A binder for the divalent cation tolerance protein of Vibrio has an awkward surface to cover. The site is largely helical, and its few hydrophobic side chains lie among acids, bases and amides. Burying the former means approaching the latter, and a polar group stripped of water needs a new partner.

The target sequence is MNAPFCMVLTTTNNPQTTKRLIDAILIQKLAACVQCSSIDSHYLWQGKVCNDKETLLVIKTTDASYAALERLIIDLHDYETPQVIKVPFSEGAFAYLQWINQTTQTDSES

The starting design, a 69-residue minibinder, is QSAESRLLEDFIREVGAENREADRRFRETGSASYKKRKDALGRLLVSLNERLARVRARDAREAAEQNNQ

All structures and binding outcomes here come from a predictive model and are not measurements.

At the start, the binder's first helix lays L7, L8 and F11 against target I27, while its second runs past target D75, L76 and Q28. Salt bridges flank these contacts. Mutations are always in the binder, and each mutant is built on and compared with the current lead, initially the starting design.

## Mutant 1: F11Y/R37L

Binder F11 rests on target D23, A24 and I27. Binder R37 pairs with target D78 but also lies near the positive R20. The double mutant outperforms the start in silico and becomes the current lead.

Y11 keeps the ring contacts and adds a hydrogen bond to the backbone of target A24, while L37 packs against target R20 and L76. Binder K36 and L41 join the interface as L8 and L44 lose contacts. The added bond and the relief of charge repulsion could both contribute.

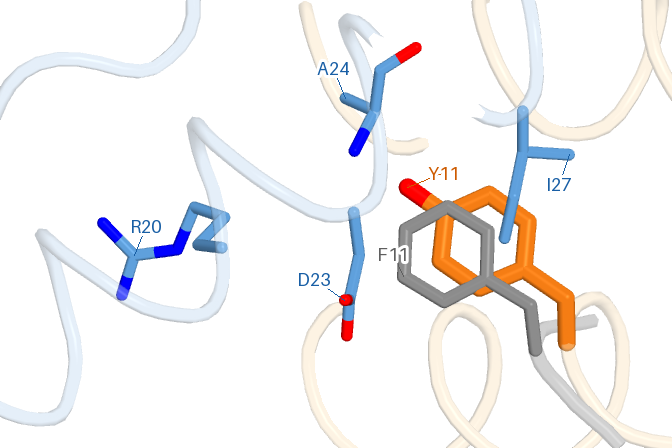
F11Y beside target R20, D23, A24 and I27, with the old side chain gray, the new one orange and target residues blue. Throughout, dashed lines are the polar contacts of just the one model drawn; the description keeps to bonds found in a majority of the models.

## Mutant 2: A40L/L48E

Both positions are on the second helix, where A40 sits against target D75 and L48 grazes target Q28. By the model, this mutant is far less likely to bind.

It cannot be placed with confidence, so there are no new contacts to read. Leucine may crowd a close approach, or glutamate may be costly to shield from water.

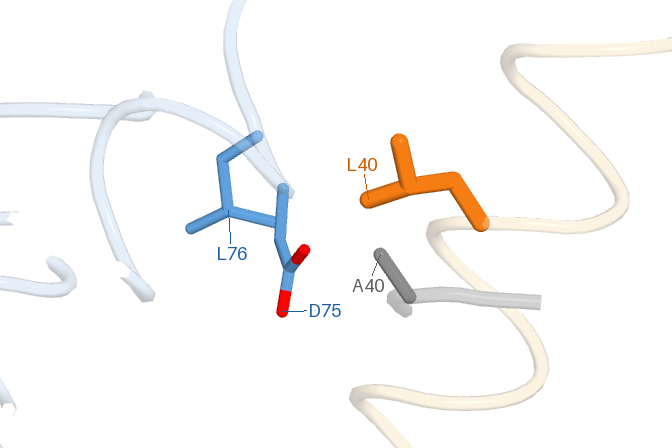
A40L with target D75 and L76.

## Mutant 3: K36R/R43A/L48R

Binder K36 hydrogen-bonds to the backbone of target I74 and leans on D75, the acid that binder R43 pairs with. L48 is at the edge of target Q28. The result is greatly inferior by the score.

No reliable complex emerges. Alanine cannot keep the salt bridge, which is one plausible cost, but either new arginine could also be responsible.

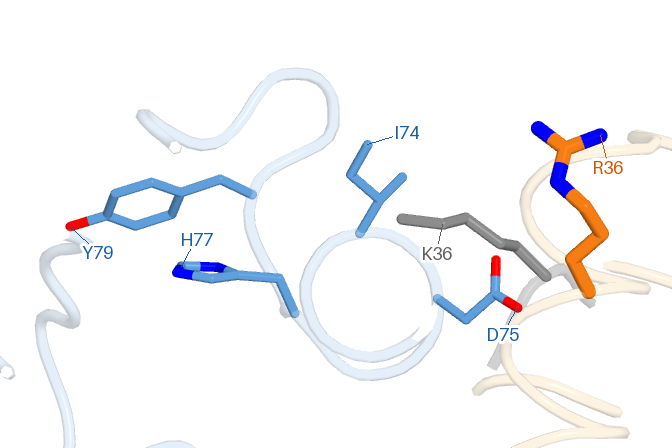
K36R near target I74, D75, H77 and Y79.

## Mutant 4: L8V/Y11P/K36R

L8 only brushes target I27, Y11 covers target D23, A24 and I27, and K36 reaches target I74 and D75. This combination is expected to be a much weaker binder.

Its placement is uncertain. Proline is the natural suspect, since it removes the aromatic ring and lacks the backbone NH that a helix needs, though the other mutations cannot be cleared.

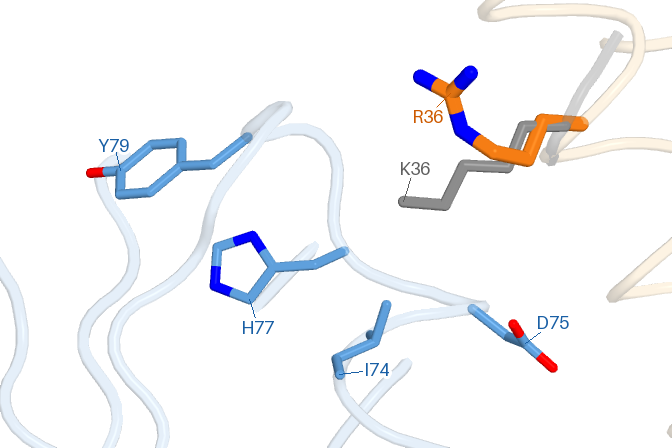
K36R alongside target I74, D75, H77 and Y79.

## Mutant 5: E14Y/A40M

On the first helix, E14 forms a salt bridge with target K19 while lying near the acidic D23. On the second, A40 touches target D75. The pair underperforms badly in silico.

The model settles on no convincing arrangement. Tyrosine removes a repulsion but also an ion pair, and methionine, like leucine earlier, may be too large for position 40.

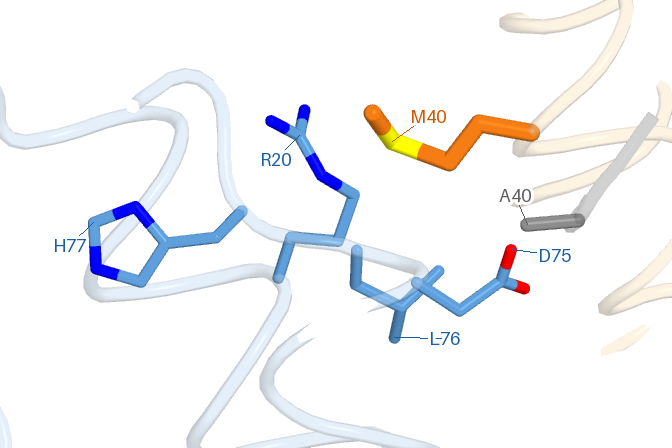
A40M among target R20, D75, L76 and H77.

## Mutant 6: E14K/E18L/R43M

Binder E14, E18 and R43 form salt bridges with target K19, R20 and D75, respectively. Replacing them together leaves the design far less likely to bind, by the model.

Again the docking is unreliable. Charge complementarity probably matters here: two of the mutations erase a charge, and the lysine would face a target residue of its own sign.

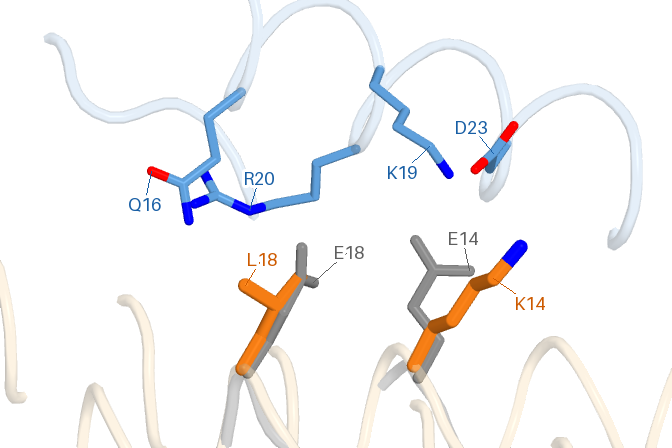
E14K and E18L with target Q16, K19, R20 and D23, the mutant laid onto the earlier design's pose.

## Mutant 7: D10E/Y11F/L37R

D10 has no lasting contact with the target. The other mutations restore the starting residues in place of Y11, bonded to the backbone of target A24, and L37, packed on target R20 and L76. By the score, the mutant is far inferior.

F11 keeps the packing without the hydrogen bond, R37 returns to target D78, and binder L41 leaves target L76. Since E10 also stays clear of the target, the result supports Y11 and L37 as a pair, without separating them.

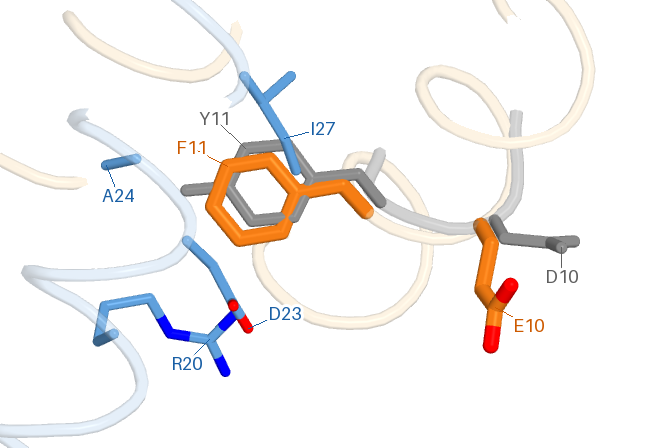
Y11F and D10E, shown with target R20, D23, A24 and I27.

## Mutant 8: E4D/A40G/E62R

Binder E4 pairs with target K29, A40 lies against target D75, and E62 makes no persistent contact. This mutant is expected to be a stronger binder and takes over as the current lead.

The mutated residues themselves explain little. D4 gives up the salt bridge and sits near the acidic target D107, G40 just skims target D75 and L76, and R62 stays free. Elsewhere, binder S47 now hydrogen-bonds to target Q28, L48 packs on that glutamine, and R51 packs on target K29. Glycine usually destabilizes a helix, but here it may let the second helix settle differently.

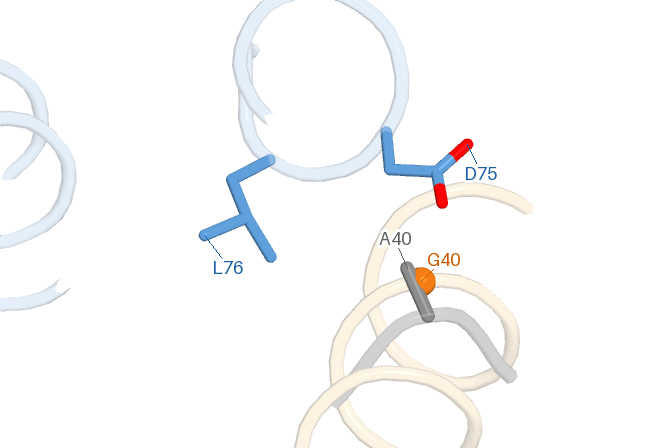
A40G opposite target D75 and L76.

## Mutant 9: L7R/L48E

L7 makes glancing contact with target I27, and L48 now lies against target Q28. With both leucines changed to charged residues, the design underperforms by a wide margin in silico.

R7 finds no stable partner and E48 hardly reaches Q28. Binder L44 also leaves Q28, and Y11 loses its hydrogen bond. Both mutants carrying L48E fare poorly, which suggests that an acid covers this glutamine badly, although neither tests it alone.

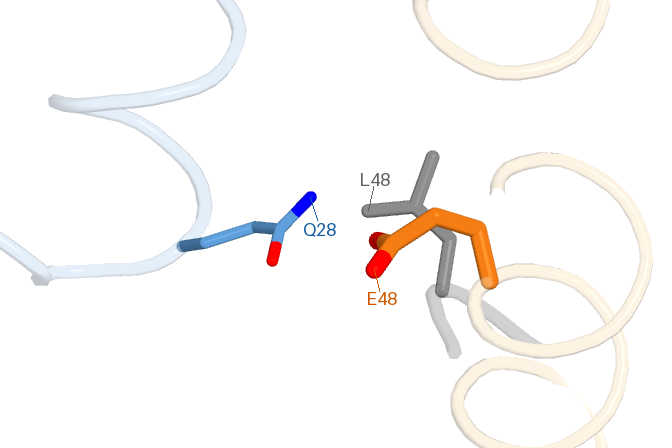
L48E next to target Q28.

## Mutant 10: D4A/L37I

Binder D4 is close to the like-charged target D107, and L37 packs on target R20 and L76. The model rates this mutant much less likely to bind.

The binder adopts a different pose, with A4 on target Q28 and I37 out of steady contact. Isoleucine branches nearer the backbone and may not reproduce leucine's fit, but the rearrangement makes it hard to blame either mutation.

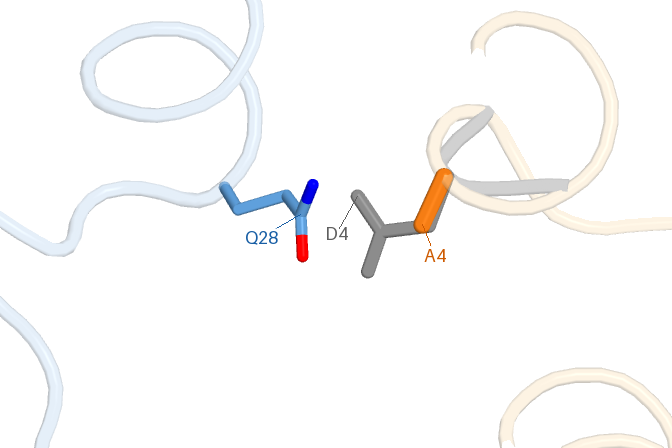
D4A near target Q28, with the old binder laid onto the new pose.

## Mutant 11: Y11R/A32Q/L44W

Y11 provides ring packing and the bond to target A24, A32 is out of contact, and L44 rests on target Q28. A much weaker binder is expected from these changes.

The new contacts look attractive: R11 pairs with target D23, and W44 spreads over target D23, A24, Q28, L72 and L76. Q32 remains unengaged. However, the tyrosine's hydrogen bond is gone, as is the salt bridge from binder E18 to target R20. The bulky indole may displace better interactions than it makes.

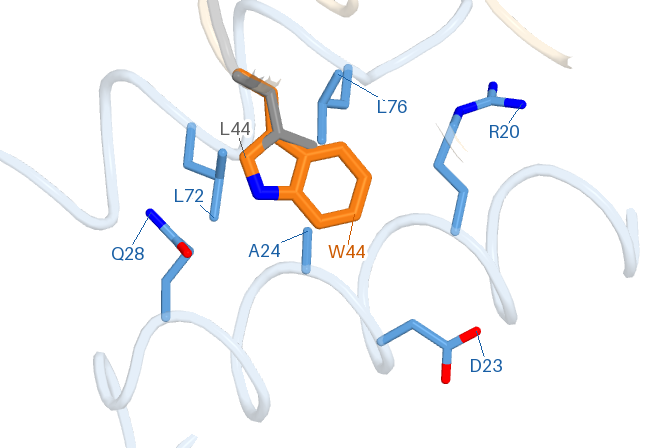
L44W among target R20, D23, A24, Q28, L72 and L76.

## Mutant 12: D4E/Y11F/R62E

All three positions return to their starting residues. In the current lead, D4 is near target D107, Y11 bonds to target A24, and R62 has no regular partner. The mutant is inferior by the score, though not drastically.

E4 regains target K29, but F11 lacks the hydrogen bond, and binder R51 loses its packing on K29 and its salt bridge to target D107. E62 stays out of contact. The hydroxyl may well matter, although the changes around R51 could also explain the decline.

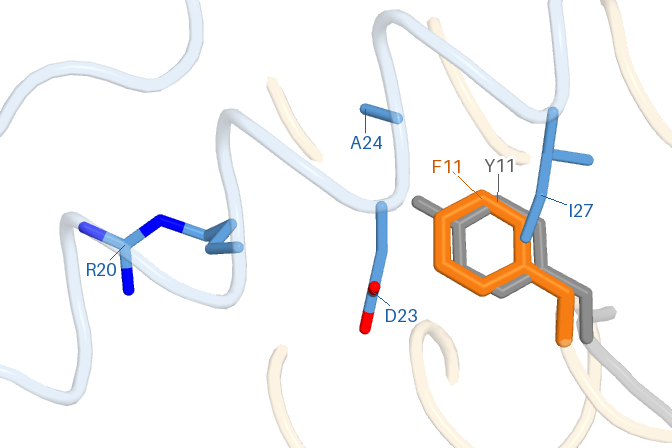
Y11F against target R20, D23, A24 and I27.

## Mutant 13: G40N/R51M

G40 lightly touches target D75 and L76. R51 hydrogen-bonds to the backbone of target I27, packs on K29 despite their like charges, and forms a salt bridge with D107. In silico, the mutant underperforms severely.

N40 gains a hydrogen bond to the backbone of target D75, but binder R43 loses its salt bridge to that residue. M51 merely packs on target Q28. Crowding at position 40 and loss of the guanidinium group are both plausible causes.

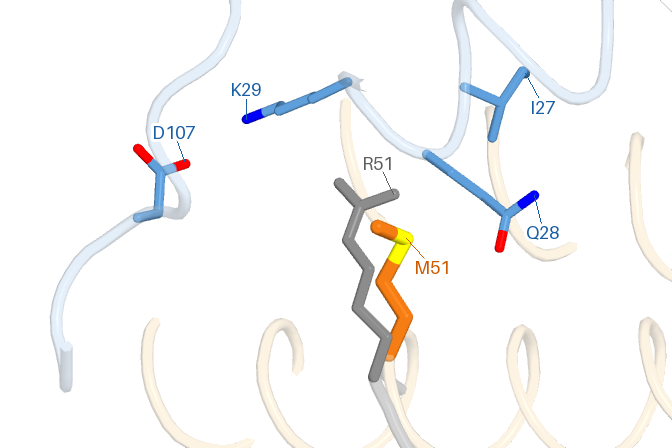
R51M with target I27, Q28, K29 and D107.

## Mutant 14: L37E/L44A/L48A

These leucines line the second helix, L37 on target R20 and L76, and L44 and L48 on target Q28. The mutant is less likely to bind, by the model, though the drop is moderate.

E37 forms a salt bridge with R20, A44 contacts L76, and A48 scarcely reaches Q28. Binder Y11 and S47 lose their hydrogen bonds. The new ion pair, plus one between binder D4 and target K29, may partly offset the lost packing.

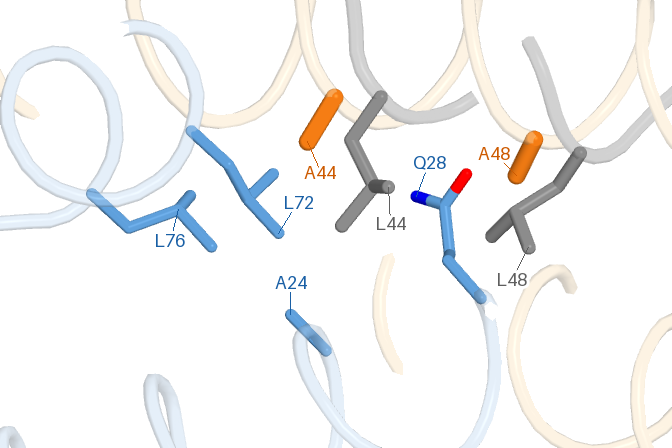
L44A and L48A facing target A24, Q28, L72 and L76.

## Mutant 15: K36R/R51I

K36 now donates hydrogen bonds to the backbone of target I74 and H77, while R51 engages target I27, K29 and D107. This pairing is markedly inferior by the score.

R36 only packs on target E80, and I51 on target Q28. Binder V55 also leaves target D107. Keeping a positive charge at position 36 does not keep the backbone bonds, perhaps because lysine's compact tip fits where a flat guanidinium cannot.

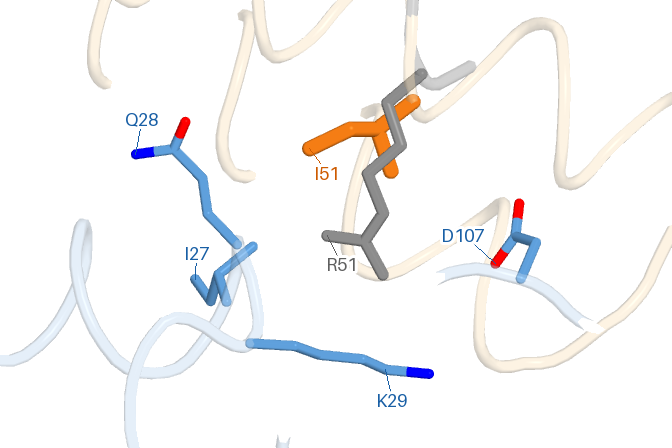
R51I with target I27, Q28, K29 and D107.

## Mutant 16: K36M/S47A

Both old residues make hydrogen bonds, K36 to the backbone of target I74 and H77, and S47 to target Q28. The mutant is expected to bind far more weakly.

M36 only brushes target D75 and E80, and A47 does the same to Q28. Size changes little and no other contact changes stand out, so the missing polar groups are the likely cause, in unknown proportion.

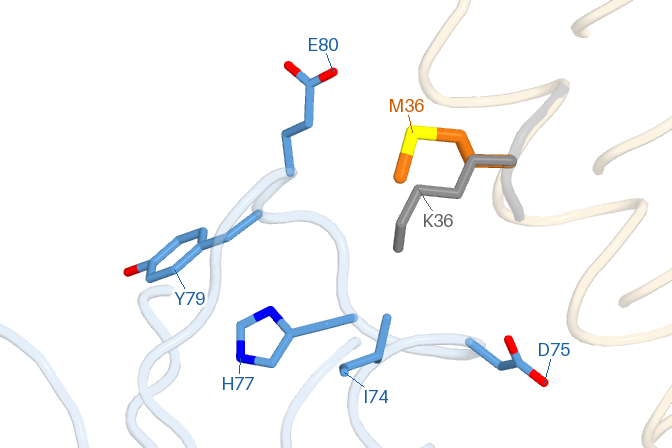
K36M near target I74, D75, H77, Y79 and E80.

## Mutant 17: L7Y/L44M/V55R

L7 skims target I27, L44 sits on target Q28, and V55 packs against target D107. The triple mutant greatly underperforms the current lead in silico.

Y7 packs on I27, M44 extends to target A24 and L76, and R55 pairs with D107, albeit near the positive target K29. Meanwhile, binder Y11 loses its packing on A24, and R51 its packing on K29. The larger side chains may disturb their neighbors, but the contacts do not clearly account for so large a loss.

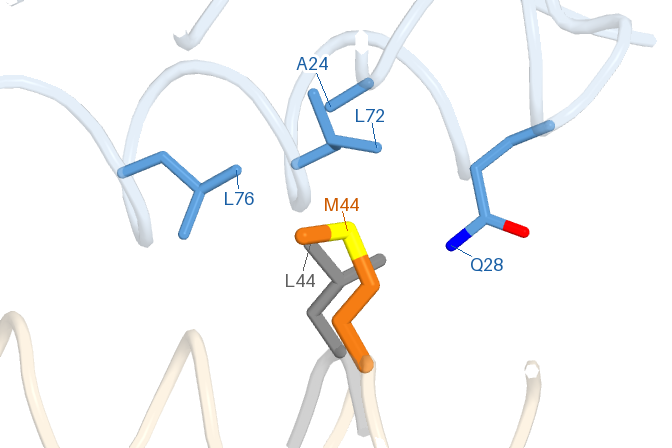
L44M among target A24, Q28, L72 and L76.

## The best design

Mutant 8 is the best overall, carrying E4D/F11Y/R37L/A40G/E62R. It has a confidently predicted interface and is expected to be a much stronger binder than the start.

Its sequence is QSADSRLLEDYIREVGAENREADRRFRETGSASYKKLKDGLGRLLVSLNERLARVRARDARRAAEQNNQ

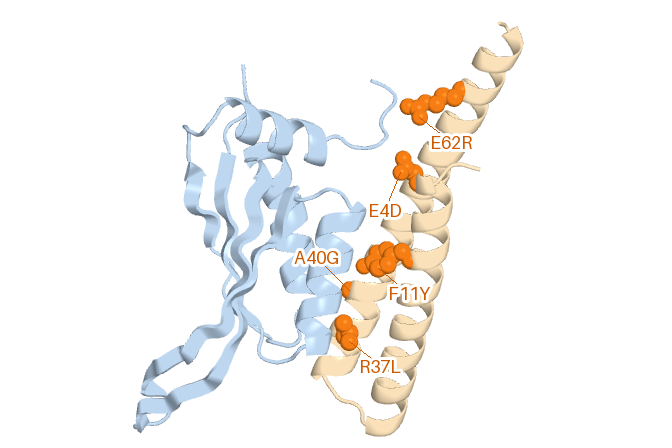
The whole final complex, with the target pale blue, the binder pale orange and side chains that differ from the start as orange spheres.

## What the target wants

Every mutant combines several mutations, so preferences at single positions remain inferences. On the binder's first helix, the predictions favor tyrosine at 11, covering target D23, A24 and I27 and bonding to the backbone, with glutamates at 14 and 18 for target K19 and R20.

On the second helix, they favor leucines at 37 and 41 against target L76, and at 44 and 48 against target Q28. Polar partners complete the interface: lysine at 36 for the backbone of target I74 and H77, arginine at 43 for D75, serine at 47 for Q28, and arginine at 51 for the I27 backbone and D107. Position 40 does best when tiny, as glycine or alanine.

The predictions argue against bulk at 40 or 44, charge at 48, proline in the first helix, arginine at 36, and nonpolar replacements for the hydrogen-bond donors. They favor keeping these well-placed polar contacts over adding larger side chains simply to touch more of the target.